Side-chain replacements in a minibinder against a Methylobacterium cupin

The binder covered a mixed surface of strands and loops on a cupin domain-containing protein from Methylobacterium, where small and nonpolar residues lay beside a stretch rich in charged side chains. The structures described here, and every effect on binding, came from computational prediction rather than measurement.

The target sequence was MNVLDHARQDVEAWREGVDTRMRVSALTNAHQLCIFEQFCAPGLGAPVHIHAVEEVLEVMEGQAEITLGDESRVVTADQSVVIPAGMRHGFRNIGTGILKVRATLAAAIFEASYDGRGEVSRRYTPP

The starting minibinder, 85 residues long, was MKLLSGKGYNHAMFAVDNRPYMLYSKDGKYYFVDPYGKEYEFEDDEDLEEFAEEILDELDVDVEVESEYEDENGNRHVYLRAKRR

Structure prediction before any mutation:
Amino acid sequence: MNVLDHARQDVEAWREGVDTRMRVSALTNAHQLCIFEQFCAPGLGAPVHIHAVEEVLEVMEGQAEITLGDESRVVTADQSVVIPAGMRHGFRNIGTGILKVRATLAAAIFEASYDGRGEVSRRYTPP
Amino acid sequence: MKLLSGKGYNHAMFAVDNRPYMLYSKDGKYYFVDPYGKEYEFEDDEDLEEFAEEILDELDVDVEVESEYEDENGNRHVYLRAKRR
């Protein structure tokens, strides 16, 4: 049994005002899922994008406006949204403190297609 | 099925068994991205489509358009649902 100690894992800058900790991925021997956390400054989060796989986006602390398709909702601590594969979504911190979210993707790497990007994004891929 | 050239898509994606595949075009070149993030580059879309068709045959799946949209920069995105044969 290989126990992951998340307190020892790096927090990395993802984009301006958004830091990420990858908790479980292909780099930690997952084959079908990844789990990561993001820490977002007020007003920041994720621009509109899609994944090839299903996502569960959980708010751990703070308040997020989550957009899924044409609908937006306020989501707070201890609440989750299931984001179907291929559906446009994004979120932003609408609170005054740090927003903490935890995301699970039904793939062992991070992958996304962002609006307006010329190429797809992918991270936490094995060497 | 032509993933990029037949419909004018710039970005295509699908997944089989939690393994994502992504295809895109940029600056006159064409790219296939496997589930481990490895990127294969092609000079024309016929080579990309042929490579992708070989992958679909090996996976024994068909794909069909589930959803598509055009973003504000004119990039056309498609999500393909994979179905086992």
């Amino acid at each position: 049994m290989n126990v992951l100690d998340h307190a020892r894992q790096d927090v990395e800058a993802w984009r301006e005002g958004v830091d990420t900790r990858m908790r479980v991925s292909a780099l930690t021997n997952a084959h079908q899922l990844c789990i990561f956390e993001q820490f977002c400054a007020p007003g920041l989060g994720a621009p509109v994008h899609i994944h090839a796989v299903e996502e569960v986006l959980e708010v751990m602390e703070g308040q997020a406006e989550i957009t899924l398709g044409d609908e937006s909702r306020v989501v707070t601590a201890d609440q989750s949204v299931v984001i179907p594969a291929g559906m446009r979504h994004g979120f932003r911190n609408i609170g005054t403190g740090i927003l903490k979210v935890r995301a699970t993707l039904a793939a062992a790497i991070f992958e996304a297609s962002y609006d307006g990007r010329g190429e797809v994004s992918r991270r936490y891929t094995p060497p | 099925m032509k993933l990029l050239s037949g419909k004018g898509y710039n970005h295509a994606m699908f997944a089989v068994d939690n393994r994502p595949y992504m295809l895109y075009s940029k600056d006159g070149k064409y790219y296939f991205v496997d589930p481990y993030g490895k990127e294969y580059e092609f000079e024309d879309d016929e080579d990309l489509e042929e490579f992708a068709e070989e992958i679909l045959d090996e996976l024994d799946v068909d794909v069909e358009v589930e959803s598509e949209y055009e973003d504000e920069n004119g990039n056309r995105h498609v999500y393909l649902r994979a179905k086992r044969r």

Each candidate was made from the template, the best design up to that point, and compared with it. Replaced residues always belong to the binder, and the residues they touched belong to the target.

The first candidate was Y69→N/D71→E. In the fifth strand, Y69 had packed against I50 and R88 and hydrogen-bonded to D115, while D71 had lain near the like-charged D115 and bonded to the G116 backbone. Predicted binding was much weaker. E71 preserved the aspartate's contacts, but N69 reached only R88, suggesting that the shorter side chain could not span this site.

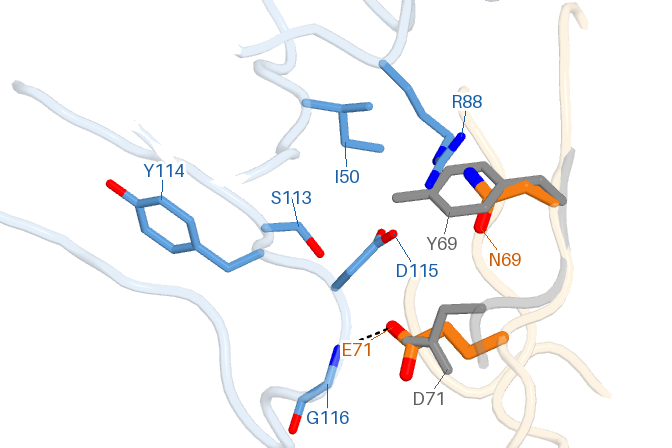
Y69→N/D71→E near I50, R88 and D115, with old side chains in gray, new ones in orange and target residues in blue. In every panel, a dashed line is a polar contact in that particular model; the discussion ignores those that don't recur across predictions.

In F14→R/A15→L/M22→L, the first-strand residues F14 and A15 had respectively grazed and rested on A52, and the second-strand M22 had packed against E111 and V120. Computed binding fell sharply. The complex could not be modelled reliably, leaving the responsible replacement unclear.

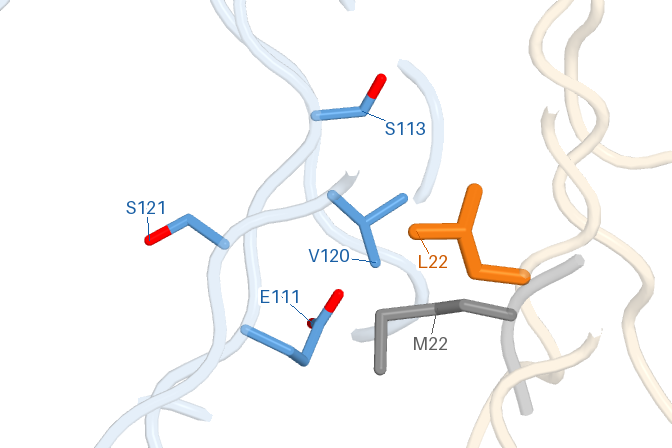
M22→L near target E111 and V120, overlaid on the template's pose.

A15→V/V33→I enlarged both the alanine facing A52 and a third-strand valine lying against R122. This candidate was expected to be a far weaker binder. No dependable placement emerged, although both replacements were chemically modest; one of the sites may have had little spare room.

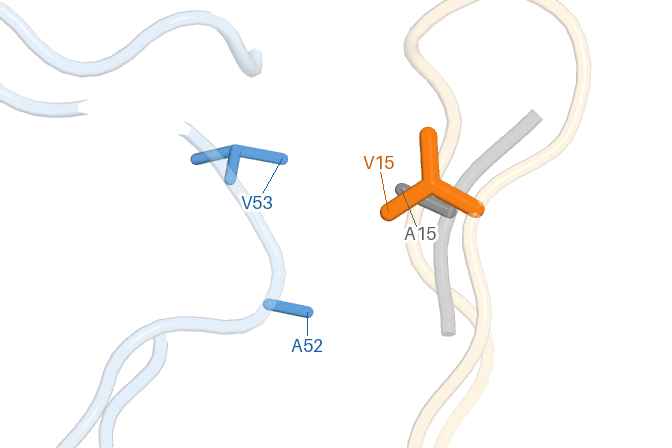
A15→V beside target A52 and V53.

F14→L/A15→M/P35→M altered the pair at A52 and a loop proline that skimmed I109. The combination was computed to be strongly unfavorable. Its binding geometry was uncertain, but a larger residue 15 was again present, consistent with crowding against A52.

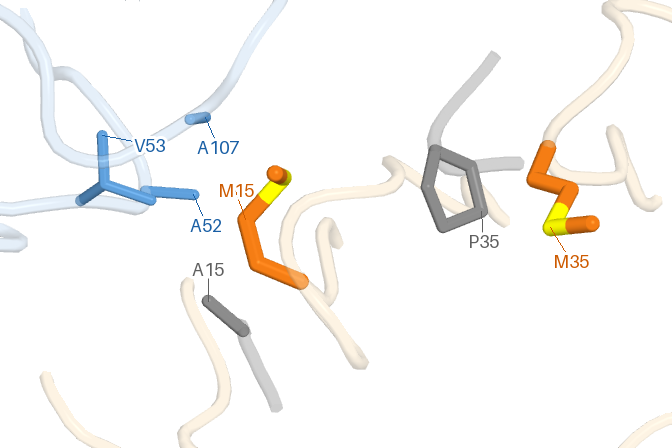
A15→M/P35→M with target A52, V53 and A107.

Y36→L/Y79→L exchanged two tyrosines, a loop residue only brushing I109, T125 and P126, and a sixth-strand residue packed on A52, A85 and G86. Computed binding went down. L36 remained peripheral, whereas L79 lost A52, as did the binder's A15. A flat ring may have covered these small target residues better than branched leucine.

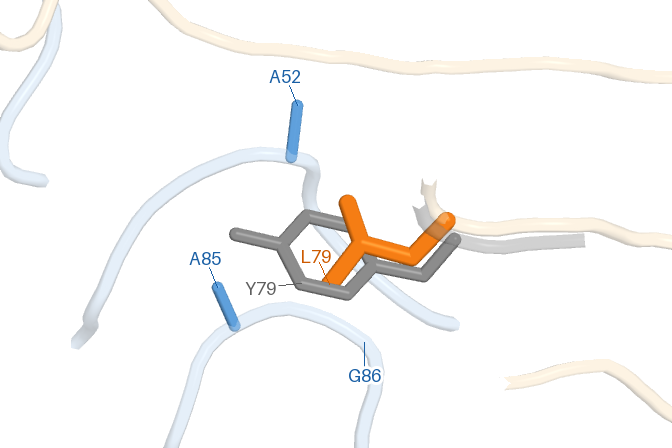
Y79→L opposite target A52, A85 and G86.

P20→F/V33→A changed a second-strand proline seated on A107, I109 and E111, together with the valine against R122. A much weaker binder was predicted. F20 additionally reached A52 and V53, but A33 scarcely met R122, and the binder's Y24 and K26 lost contact with E119 and G118, respectively. Either the bulky ring or the shortened residue 33 might have unsettled the fit.

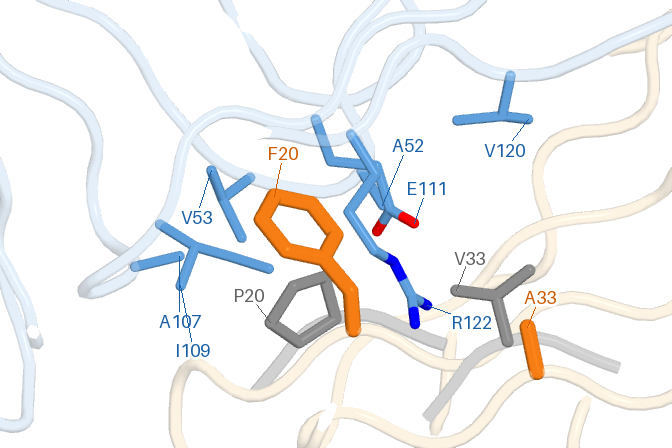
P20→F/V33→A among target A52, V53, I109, E111 and R122.

P20→M/Y24→H/N73→H involved the same proline, a second-strand tyrosine on E119 and V120, and a loop asparagine on G116. Predicted binding was essentially unchanged, and the template was retained. M20 reached the same residues as phenylalanine had, H24 kept only V120, and H73 stayed on G116. Flexible methionine was perhaps easier to accommodate, though gains and losses could have cancelled.

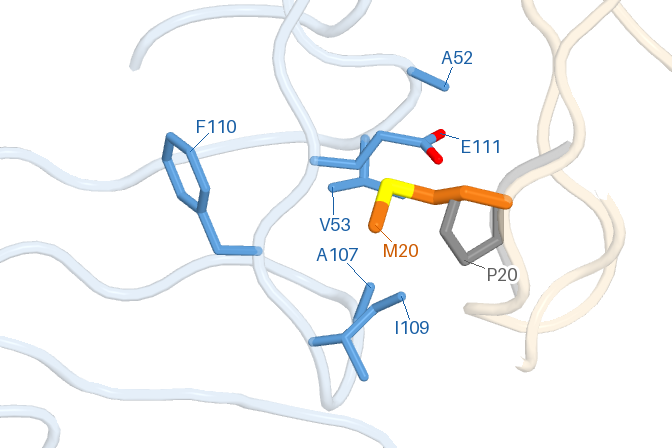
P20→M near target A52, V53, A107, I109 and E111.

Y24→A/S67→I removed the ring over E119 and V120 and replaced a fifth-strand serine that just reached G86. Computed binding dropped steeply, with no trustworthy model of the complex. Since histidine had been tolerated at position 24, loss of ring packing was a plausible cause, although isoleucine could also have contributed.

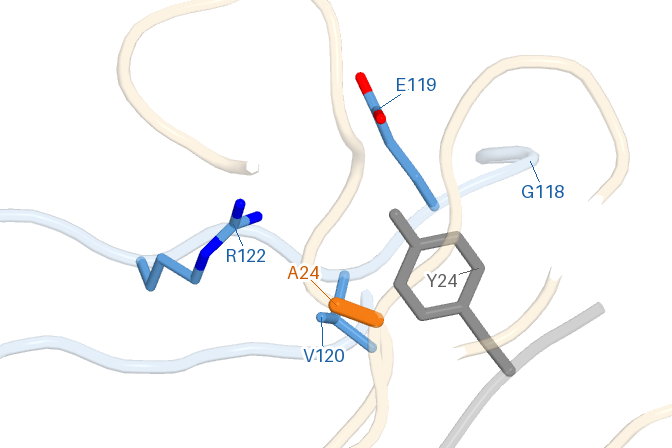
Y24→A near target E119 and V120, overlaid on the template's pose.

G37→E added a side chain to a fourth-strand glycine whose backbone hydrogen-bonded to R122. The replacement was computed to be neutral and was not kept. E37 found no stable partner, while the binder's M22 and Y36 gained packing on R122 and I109, respectively, possibly offsetting the lost bond.

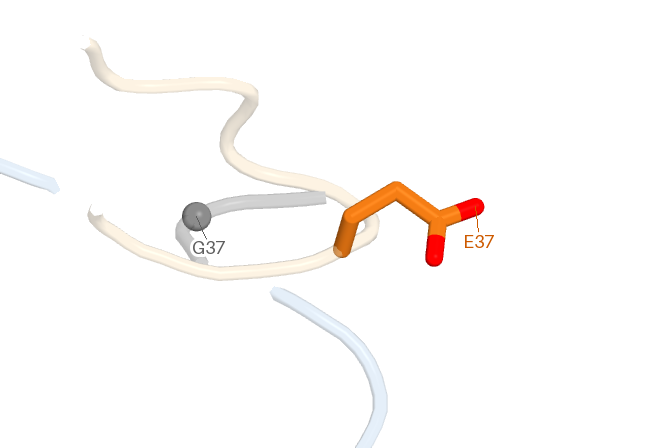
G37→E with the old binder overlaid on the new pose and no target residue close enough to draw.

A15→L/N73→T combined replacements of the alanine on A52 and the asparagine on G116. Predicted binding was far weaker, and the binder's placement was doubtful. Every enlargement of residue 15 had fared this way, pointing to a tight gap, although none was tested alone.

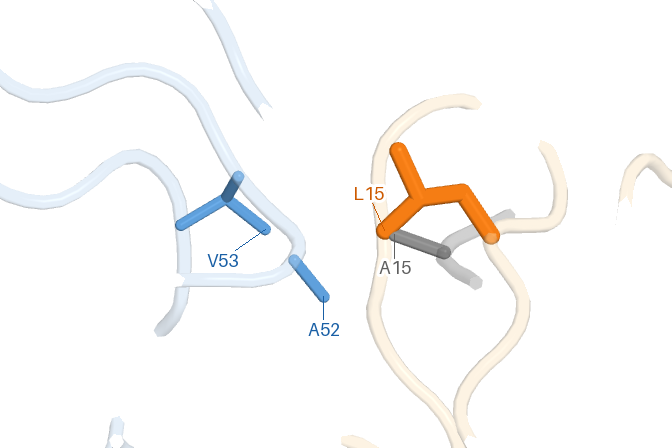
A15→L beside target A52 and V53.

M22→Q made the residue against E111 and V120 polar at similar length. Computed binding went up, and this candidate became the template. Q22 gave up E111, kept V120 and hydrogen-bonded to R122, while the binder's N75 gained a bond to the R117 backbone. Glutamine probably suited these charged surroundings because it could both pack and form hydrogen bonds, whereas methionine and leucine offer mainly packing.

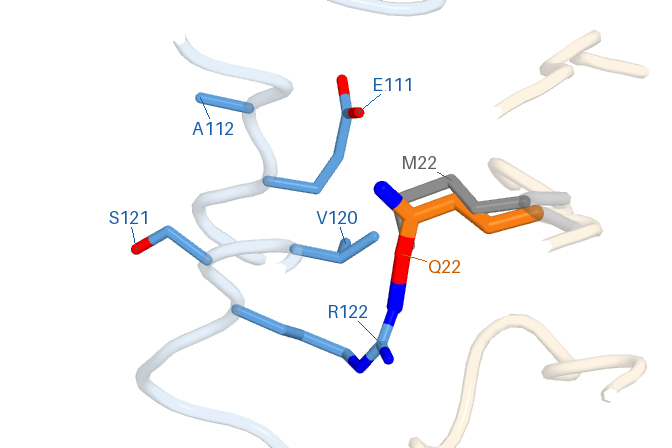
M22→Q near target E111, V120 and R122.

M13→I/V33→N replaced a first-strand methionine lying on I50, H51, A52 and S113, and the valine against R122. The pair was computed to be favorable and was carried forward. I13 kept all but S113, N33 still packed on R122, and the binder's Q22 gained a bond to the A112 backbone. Isoleucine may have stiffened the strand, or asparagine better matched the arginine's polarity; their contributions could not be separated.

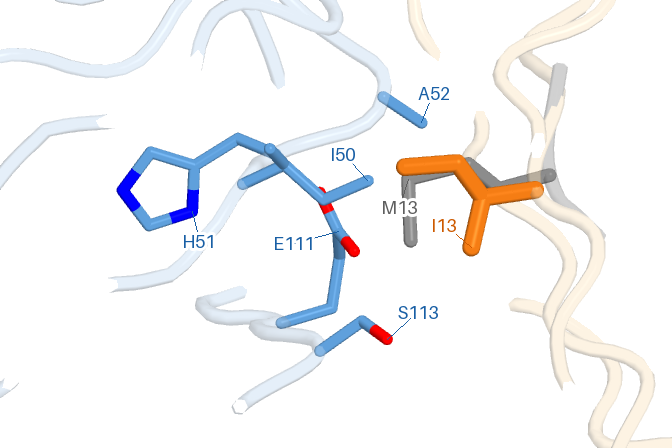
M13→I against target I50, H51 and A52.

Y79→F removed the hydroxyl from the ring covering A52, A85 and G86. Computed binding held steady, and the template kept its tyrosine. F79 made the same contacts, suggesting that the ring mattered more than the hydroxyl.

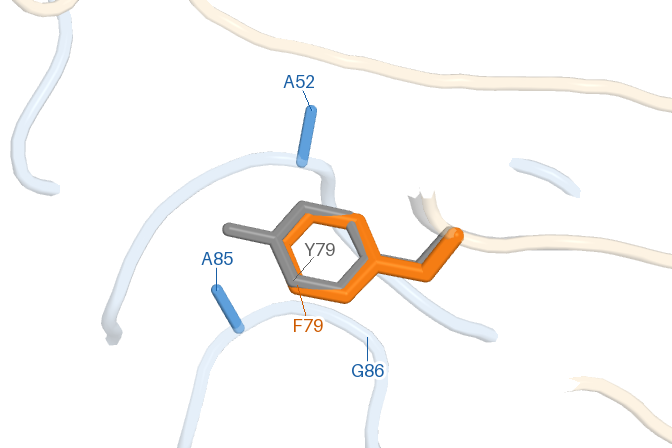
Y79→F opposite target A52, A85 and G86.

In N18→I/D34→Y/Y69→D, the loop residue N18 had hydrogen-bonded to Q32 and packed on A106, the third-strand D34 had formed a salt bridge and a backbone bond with R122, and Y69 had spanned I50, R88 and D115. A much weaker binder was expected. I18 merely packed on Q32, and Y34 retained only the backbone bond. D69 gained a salt bridge with R88 but lost I50 and sat near the like-charged D115. Any of these losses could have contributed.

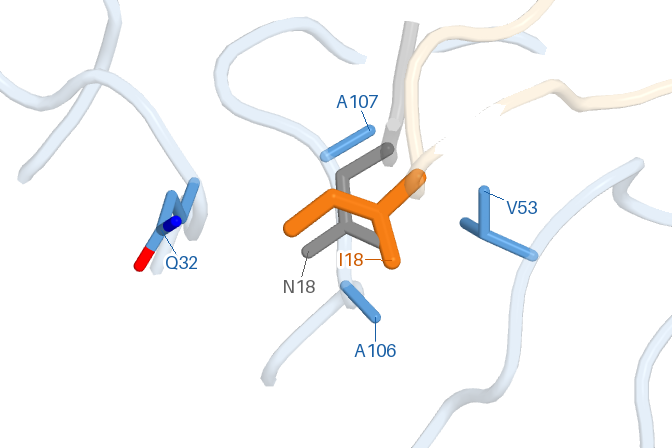
N18→I near target Q32 and A106.

P20→V/K26→Q/P35→L changed the proline on A107, I109 and E111, a second-strand lysine on G118, and the proline skimming I109 and T125. Computed binding went down markedly. V20 reached A52 but lost A107 and I109, and Q26 made only glancing contact. L35 packed on I109, E111 and R122, yet this apparently did not compensate.

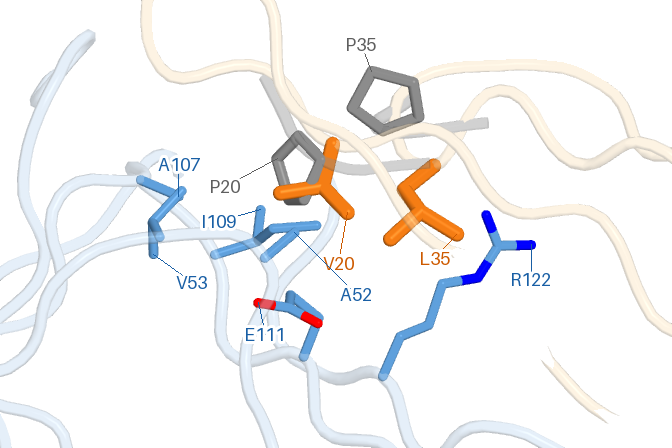
P20→V/P35→L among target A52, A107, I109, E111 and R122.

F14→E/D34→Y/K38→V replaced the phenylalanine grazing A52, the aspartate paired with R122, and a fourth-strand lysine whose backbone also bonded to R122. The set was computed to be very unfavorable. Without a reliable model the cause remained open, although both candidates carrying Y34 had fared poorly.

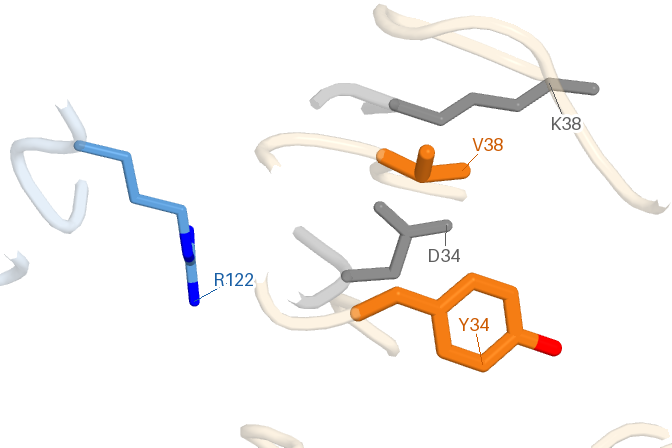
D34→Y/K38→V beside target R122.

N18→T/E39→T/S67→R involved the asparagine bonded to Q32, a fourth-strand glutamate now only marginally touching R122, and the serine, now bonded to the G86 backbone. Predicted binding was stronger, making this the template. T18 lost its hydrogen bonds but packed on both Q32 and A106, T39 hydrogen-bonded to R122, and R67 lay along G86 and M87. The new bond and broader packing may have outweighed the losses, but no single replacement could be credited.

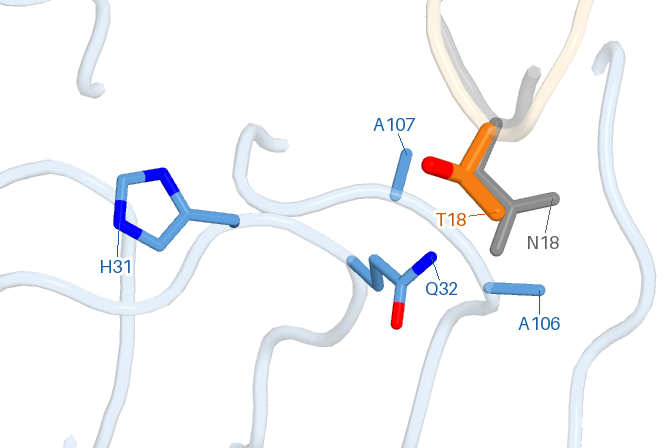
N18→T near target Q32 and A106.

This candidate was the best overall. It carried M13→I/N18→T/M22→Q/V33→N/E39→T/S67→R, had a confidently modelled interface, and was expected to be a far stronger binder than the starting design.

Its sequence was MKLLSGKGYNHAIFAVDTRPYQLYSKDGKYYFNDPYGKTYEFEDDEDLEEFAEEILDELDVDVEVEREYEDENGNRHVYLRAKRR

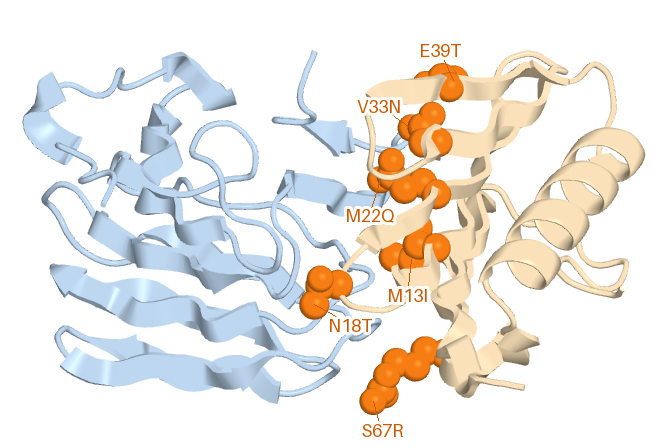
The final complex, with the target in pale blue, the binder in pale orange and side chains differing from the start as orange spheres.

The predictions favored close nonpolar packing around target I50 and A52, with isoleucine at binder position 13, alanine at 15 and a ring at 79. They also favored a tyrosine at 69 spanning I50, R88 and D115, a ring at 24 over V120, and proline or perhaps methionine at 20. The binder's H11 and H77, never varied, supplied hydrogen bonds to S113. Near target R122, neutral polar side chains were preferred, most clearly glutamine at 22, with asparagine at 33 and threonine at 39 supported only in combination. Although the evidence came from combined replacements, the predictions argued against enlarging residue 15, shortening 69, removing the ring at 24 or 79, or exchanging D34 for tyrosine.